User: The target is a DUF3942 domain-containing protein from Domibacillus, possibly just one domain of it. The site is mostly helical, with a stretch of strand alongside.

Target: MEEWKSLLVERVSNIITSKRTTNFEEAALLFEMRFNMLTTEIVEKDASVIKIDRYDGKGASFSILHYQLDLLKTDKAIEVRIGTESNLETIAEVRFENGFAVVEVNTVNKKHYLSEKSIDALFKKAFSVLTKE

Starting minibinder: FEGLTEHEVEQKANALMAKLLIEAKERKDNEGYEIVVEFYKFIRKASVEEKRKLLKEVKGMSYEEVIALFERLLREAR

Here is the predicted structure of the unmutated complex.
Amino acid sequence: MEEWKSLLVERVSNIITSKRTTNFEEAALLFEMRFNMLTTEIVEKDASVIKIDRYDGKGASFSILHYQLDLLKTDKAIEVRIGTESNLETIAEVRFENGFAVVEVNTVNKKHYLSEKSIDALFKKAFSVLTKE
Amino acid sequence: FEGLTEHEVEQKANALMAKLLIEAKERKDNEGYEIVVEFYKFIRKASVEEKRKLLKEVKGMSYEEVIALFERLLREAR
């Protein structure tokens, strides 16, 4: 497939996912499904190192070993926090704007559609410590 | 499956759903993908014992058989 066609499919798919995601529960499910895809092979080796916690419409936590990505619903946004249980840092927010779910990364002040790609990037950052040599 | 802890059952059920979503994408089976998403919403709230039963039941099934099972269970749950 030509590169411009692949990019078109990717970008339109991200927009579709963003528009279909309308609330915390749907956003959290999307994060959870991506986390499960990320960790399938780890679960097969040792399920005890993987943890998912859900806080009934208010938050969620996705852990590999001692490192985690947390979602926290606030009045205005979903905070994305990463780190360890005792030391979490907010790195992004998910907001619902003009009918779209969007991610704003704190250090860049740039918005992206909430999508599989943007969620994978957040998980990559959360677990980058485990992949560094 | 009877020898697995509750946590292991939970994570293996999650892994099953993820593998099915991945396979549905590889097959370009949009309908199957949506069935798995809907079933995941349904099963994530289920008891550990219901998840254990599911893991036993799908063992040895083909992709098509699992999708058909999920669709049937969704219909029955209404």

How do they meet?

Reply: The binder's first two helices lie against the target, with hydrophobic and polar contacts. All structures and binding changes here are computed, not measured in a lab. Each trial is compared with the baseline, the best design so far.

User: Consider Q11M. Gln11, in the binder's first helix, rests on target Val43, Ala47 and Ile50. Does the mutation raise, lower or preserve binding?

Reply: It raises predicted binding and enters the baseline. Methionine keeps those contacts and reaches target Ile52, probably suiting this hydrophobic patch better than a polar amide.

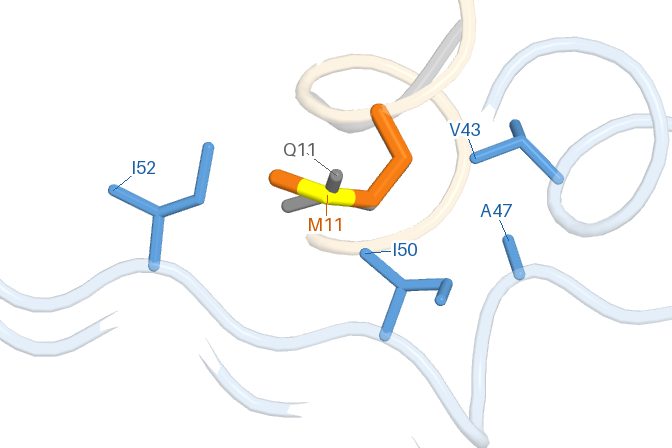
Q11M beside target Val43, Ala47, Ile50 and Ile52, with the old side chain gray, the new one orange and target residues blue. In every panel, a dashed line is a polar contact in that particular model; the text goes by what most predictions agree on, which may be fewer bonds.

User: Suppose L21M is introduced, where the first helix meets target Met33 and Met37. What happens?

Reply: Binding likely improves, so it is kept. The partners are unchanged and don't explain the gain, though flexible methionine may fit them more comfortably.

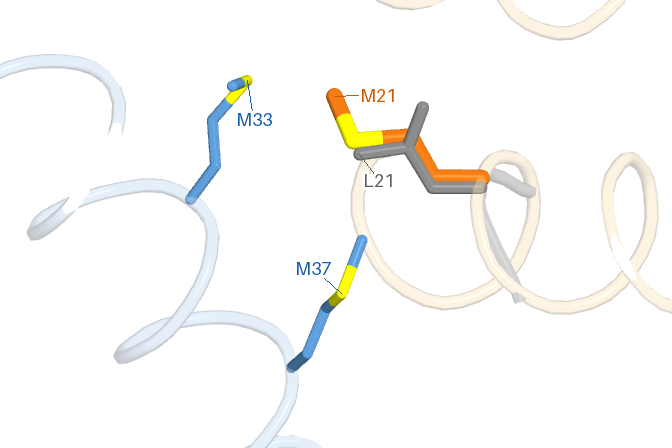
L21M with target Met33 and Met37.

User: Binder Asn14 sits against target Asn36. Rank N14Q against the baseline.

Reply: The baseline appears far stronger. Glutamine only grazes target Glu32, Asn36, Ile52 and Arg54, suggesting that the longer amide loses asparagine's close fit.

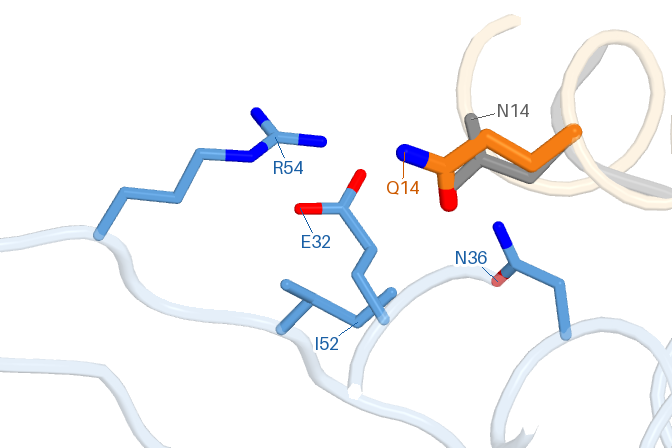
N14Q with target Glu32, Asn36, Ile52 and Arg54.

User: Arg44, in the binder's second helix, forms a salt bridge with target Glu32 and touches Leu29 and the like-charged Arg54. Does R44A bind more tightly?

Reply: No, predicted binding is weaker. Alanine makes no lasting contact, and a new salt bridge from binder Glu34 to target Arg20 apparently cannot compensate.

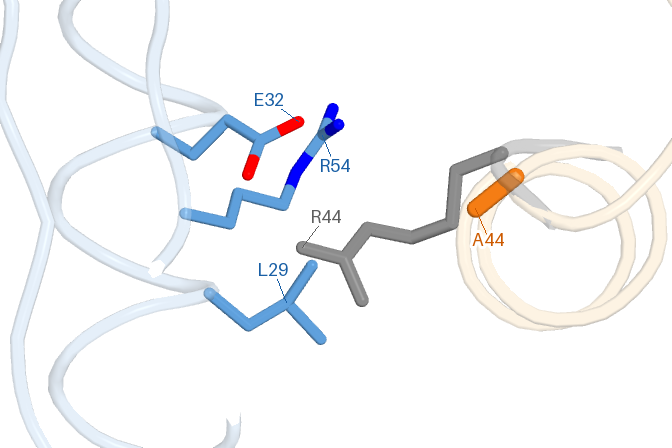
R44A with target Leu29, Glu32 and Arg54.

User: True or false: M21Y, facing target Met33 and Met37, costs some binding.

Reply: True, the predicted loss is large. Tyrosine touches both methionines, but binder Lys19 stops packing against target Glu44. The rigid ring may shift the helix.

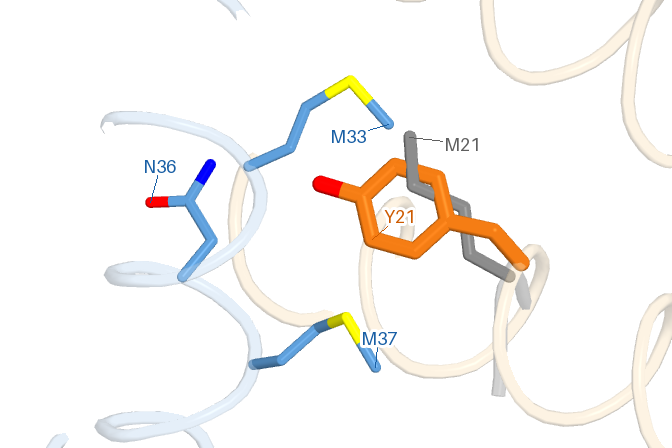
M21Y with target Met33, Asn36 and Met37.

User: Consider V37L, where the second helix touches target Met33. Does binding rise, fall or hold?

Reply: It falls in the prediction. Leucine merely brushes target Leu29 and Met33, so compact valine seems the better shape.

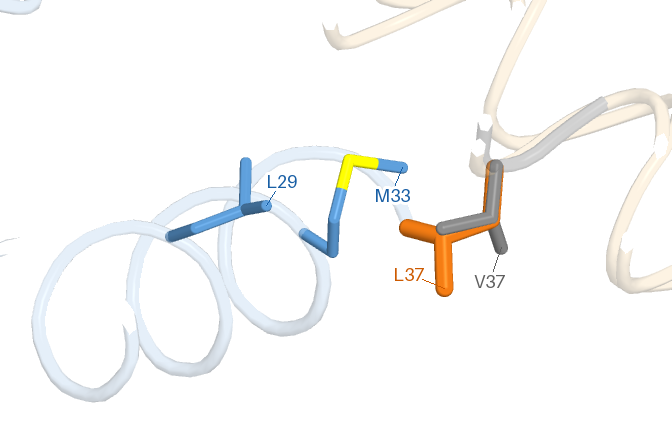
V37L with target Leu29 and Met33.

User: Suppose the binder gets N14D, next to target Asn36. What follows?

Reply: Binding probably weakens sharply. Aspartate keeps that contact and forms a salt bridge with target Arg54, but lies near Glu32, while binder Arg44 loses its packing against Arg54. Given the glutamine result, both length and neutrality seem to matter.

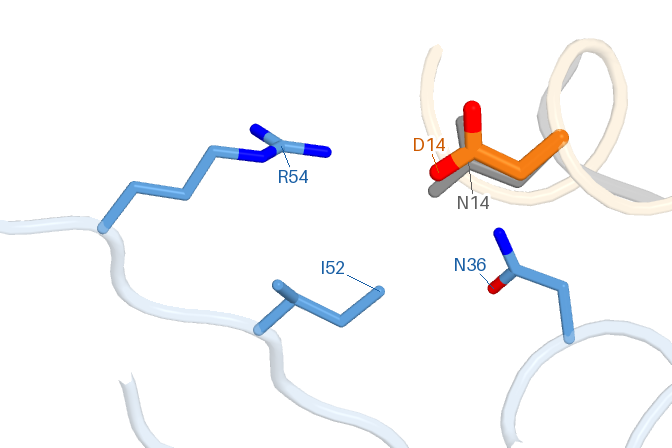
N14D with target Asn36, Ile52 and Arg54.

User: Binder Tyr40 lies against target Leu29, Glu32 and Met33, and hydrogen bonds to Glu32 and Asn36. Which ranks higher, Y40H or the baseline?

Reply: The baseline, by a wide predicted margin. Histidine retains only the Glu32 hydrogen bond, presumably being too small to cover the rest.

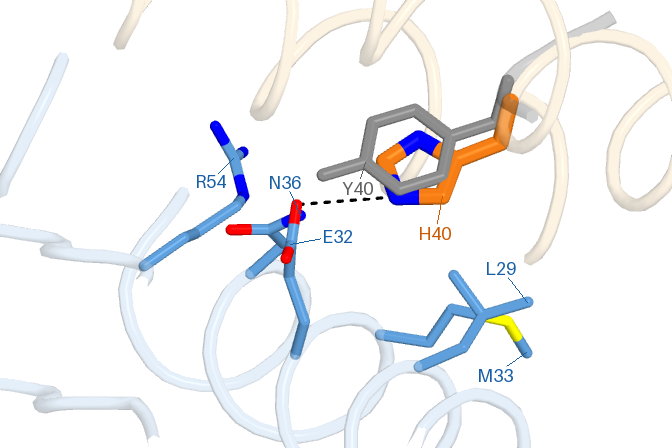
Y40H with target Leu29, Glu32, Met33, Asn36 and Arg54.

User: Binder Glu8 skims target Ala47, Lys19 touches Thr40 and forms a salt bridge with Glu44, and Lys45 has no stable partner. Do E8V, K19S and K45E together tighten binding?

Reply: No, modelled binding is weaker. Val8 settles on target Ala47, Ser19 hardly reaches Thr40, and Glu45 remains free. Binder Arg44 also leaves target Leu29. The lost Lys19 salt bridge is a plausible cause, but no mutation is isolated.

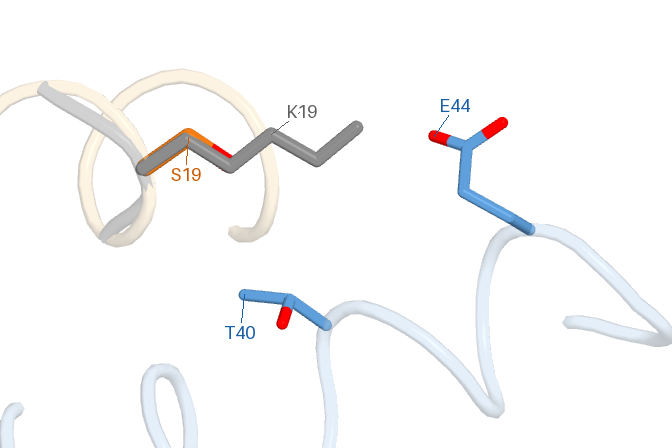
K19S with target Thr40 and Glu44.

User: Binder Glu8 grazes target Ala47, Asn14 meets Asn36, and Tyr33 brushes Met37 and Glu116. True or false: combining E8D, N14D and Y33N costs binding.

Reply: True, a large loss is predicted. Asp8 makes only glancing contact, Asn33 makes nothing steady, and Asp14 again pairs with target Arg54 near Glu32. Binder Lys25 also loses its salt bridge to target Glu116. N14D alone causes a large drop, so the others' effects are unclear.

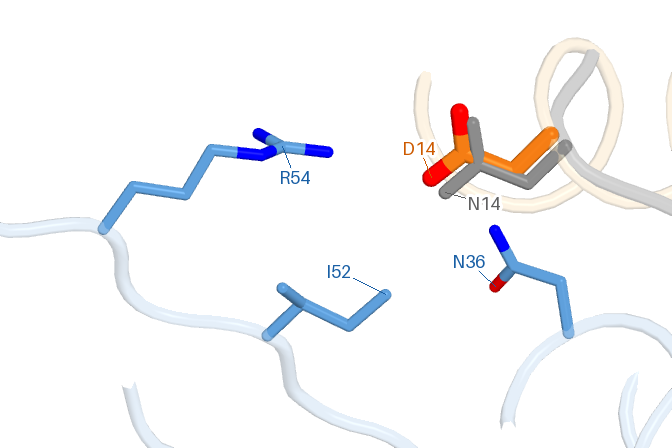
N14D, from the combined trial, with target Asn36, Ile52 and Arg54.

User: Consider I22V, where the first helix rests on target Met37. Does it raise, lower or preserve binding?

Reply: It preserves predicted binding, so the baseline stands. Valine still reaches Met37, suggesting isoleucine's extra carbon adds little.

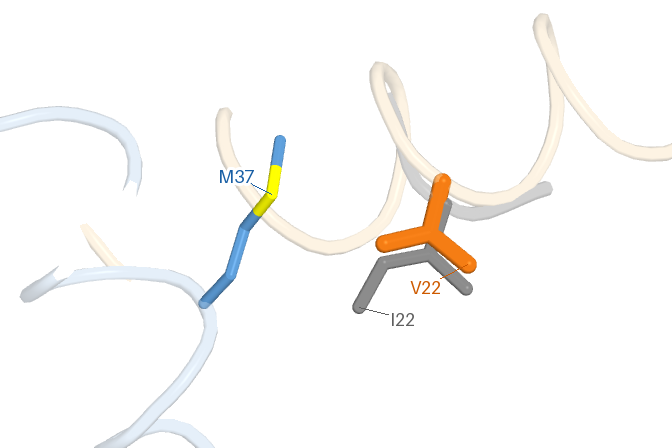
I22V with target Met37.

User: Suppose Y40I replaces the tyrosine spanning target Leu29, Glu32, Met33 and Asn36. What happens?

Reply: Binding probably weakens. Isoleucine touches only Met33, both hydrogen bonds vanish, and binder Arg44 stops packing against target Leu29 and Arg54. Tyrosine seems to serve through both ring and hydroxyl.

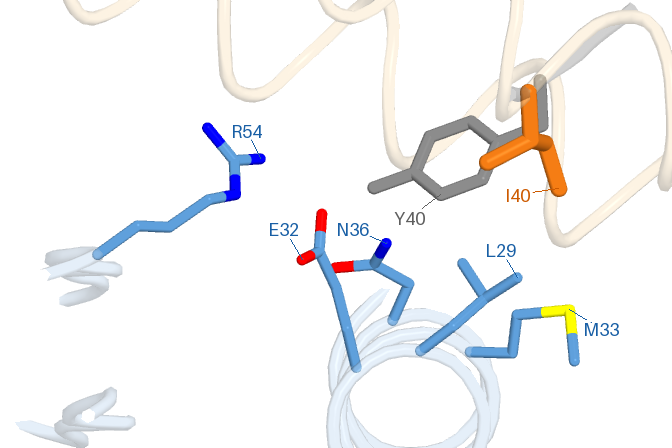
Y40I with target Leu29, Glu32, Met33, Asn36 and Arg54.

User: Binder Arg44 pairs with target Glu32 but sits near positive Arg54. How does R44E rank?

Reply: The baseline is predicted to bind more strongly. Glutamate forms a salt bridge with Arg54 but faces Glu32's like charge, and binder Tyr40 loses target Met33. As with alanine, giving up the Glu32 pairing and Leu29 contact appears costly.

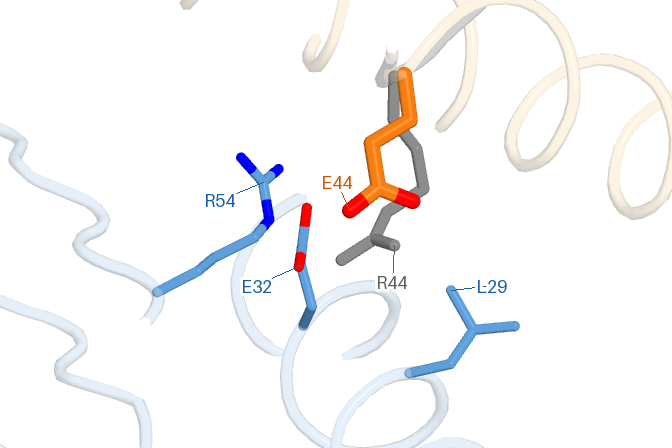
R44E with target Leu29, Glu32 and Arg54.

User: Binder Ala18 touches target Asn36 and Met37, while Met17 and Phe39 have no steady target contact. Do M17F, A18G and F39A together bind more tightly?

Reply: Yes, in the prediction, and all three join the baseline. Gly18 lightly touches target Asn36, Met37 and Thr40, while Phe17 and Ala39 stay off the interface. Binder Lys25 gains target Met37, and binder Arg44 gains a backbone hydrogen bond with target Arg54. The helices may settle differently, but no single mutation can be credited.

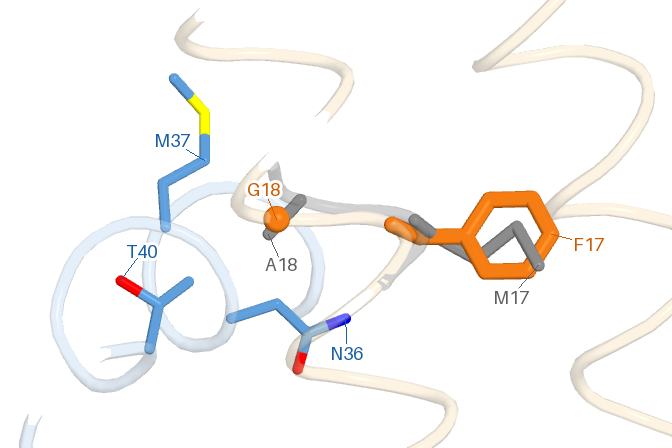
A18G and M17F with target Asn36, Met37 and Thr40.

User: True or false: G18R, at the glycine skimming target Asn36, Met37 and Thr40, sacrifices binding.

Reply: True, predicted binding drops steeply. No reliable bound arrangement emerges, so new contacts can't be read. There is probably no room for arginine.

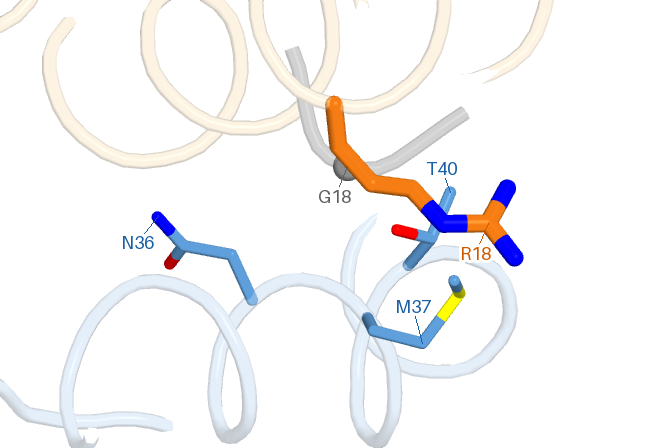
G18R with target Asn36, Met37 and Thr40.

User: Consider E34P, where the second helix just reaches target Arg20. Does binding rise, fall or hold?

Reply: It holds in the prediction, and the baseline stays. Proline makes no stable contact, suggesting the Arg20 contact matters little.

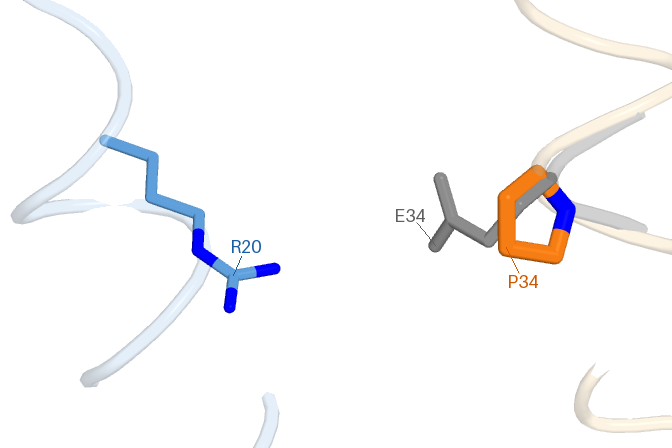
E34P with target Arg20.

User: Suppose M11F is introduced over target Val43, Ala47 and Ile50. What changes?

Reply: Probably little in binding, so methionine stays. Phenylalanine trades target Ala47 for Lys51 and Ile52. Binder His7 picks up packing on Ala47, while binder Arg44 loses its backbone hydrogen bond. The patch seems to accept either large hydrophobic residue.

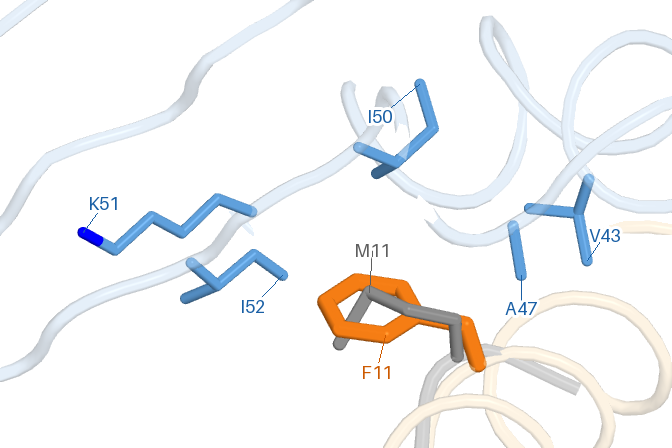
M11F with target Val43, Ala47, Ile50, Lys51 and Ile52.

User: Rank G18P against the baseline, whose glycine lies by target Asn36, Met37 and Thr40.

Reply: The baseline looks far stronger. Proline presses on Asn36 and Met37, but binder Ala15 loses target Val43 and binder Lys25 loses Met37. A mid-helix proline may distort the backbone as well as crowd the site.

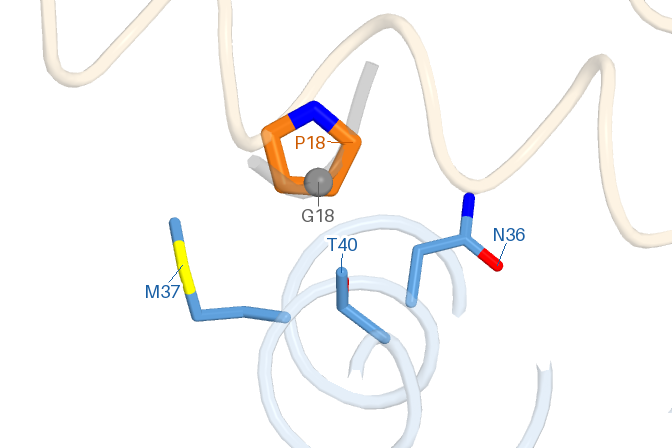
G18P with target Asn36, Met37 and Thr40.

User: Binder Lys12 brushes target Val43 and Glu44. Does K12R bind more tightly?

Reply: No, predicted binding is essentially unchanged, so it is not kept. Arginine grazes only Val43, consistent with a peripheral position.

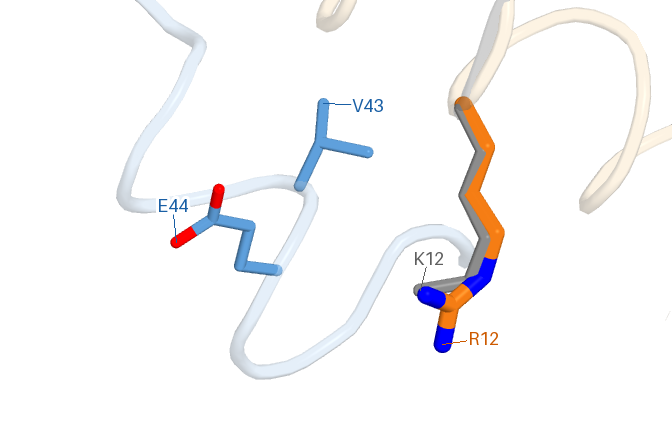
K12R with target Val43 and Glu44.

User: Which design is best overall?

Reply: The one carrying Q11M, M17F, A18G, L21M and F39A. It has a confidently modelled interface and is predicted to bind far better than the start.

Final design: FEGLTEHEVEMKANALFGKLMIEAKERKDNEGYEIVVEAYKFIRKASVEEKRKLLKEVKGMSYEEVIALFERLLREAR

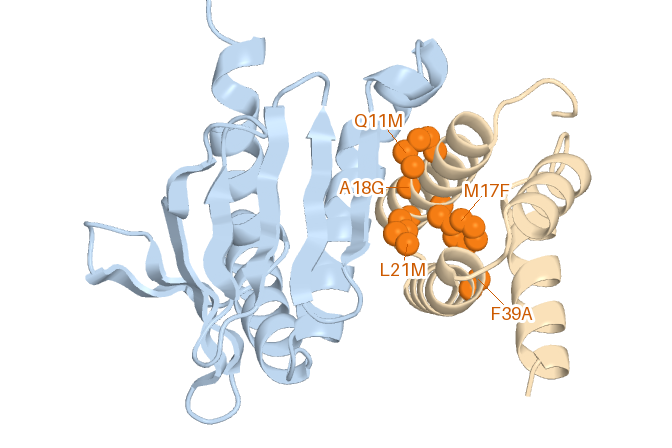
The final complex, with the target pale blue, the binder pale orange and side chains that differ from the start as orange spheres.

User: What does this target want from a binder?

Reply: The predictions favor hydrophobic side chains of the right shape on two target patches. Over Val43, Ala47 and Ile50, binder position 11 takes methionine or phenylalanine. Around Met33 and Met37, they favor methionine at binder position 21, valine at 37, and isoleucine or valine at 22.

Near target Glu32 and Asn36, they favor the binder's neutral Asn14, Tyr40 with its ring and hydroxyl, and positive Arg44. Binder His7 hydrogen bonds to the target backbone, and Lys19 and Lys25 pair with target Glu44 and Glu116, though none is tested alone. Binder position 18 appears best kept tiny, while 12 and 34 tolerate the changes tried.

The predictions argue against arginine or proline at binder position 18, tyrosine at 21, leucine at 37, glutamine at 14 and smaller residues at 40. They also disfavor acids at 14 or 44, which gain target Arg54 as a partner but sit beside negative Glu32.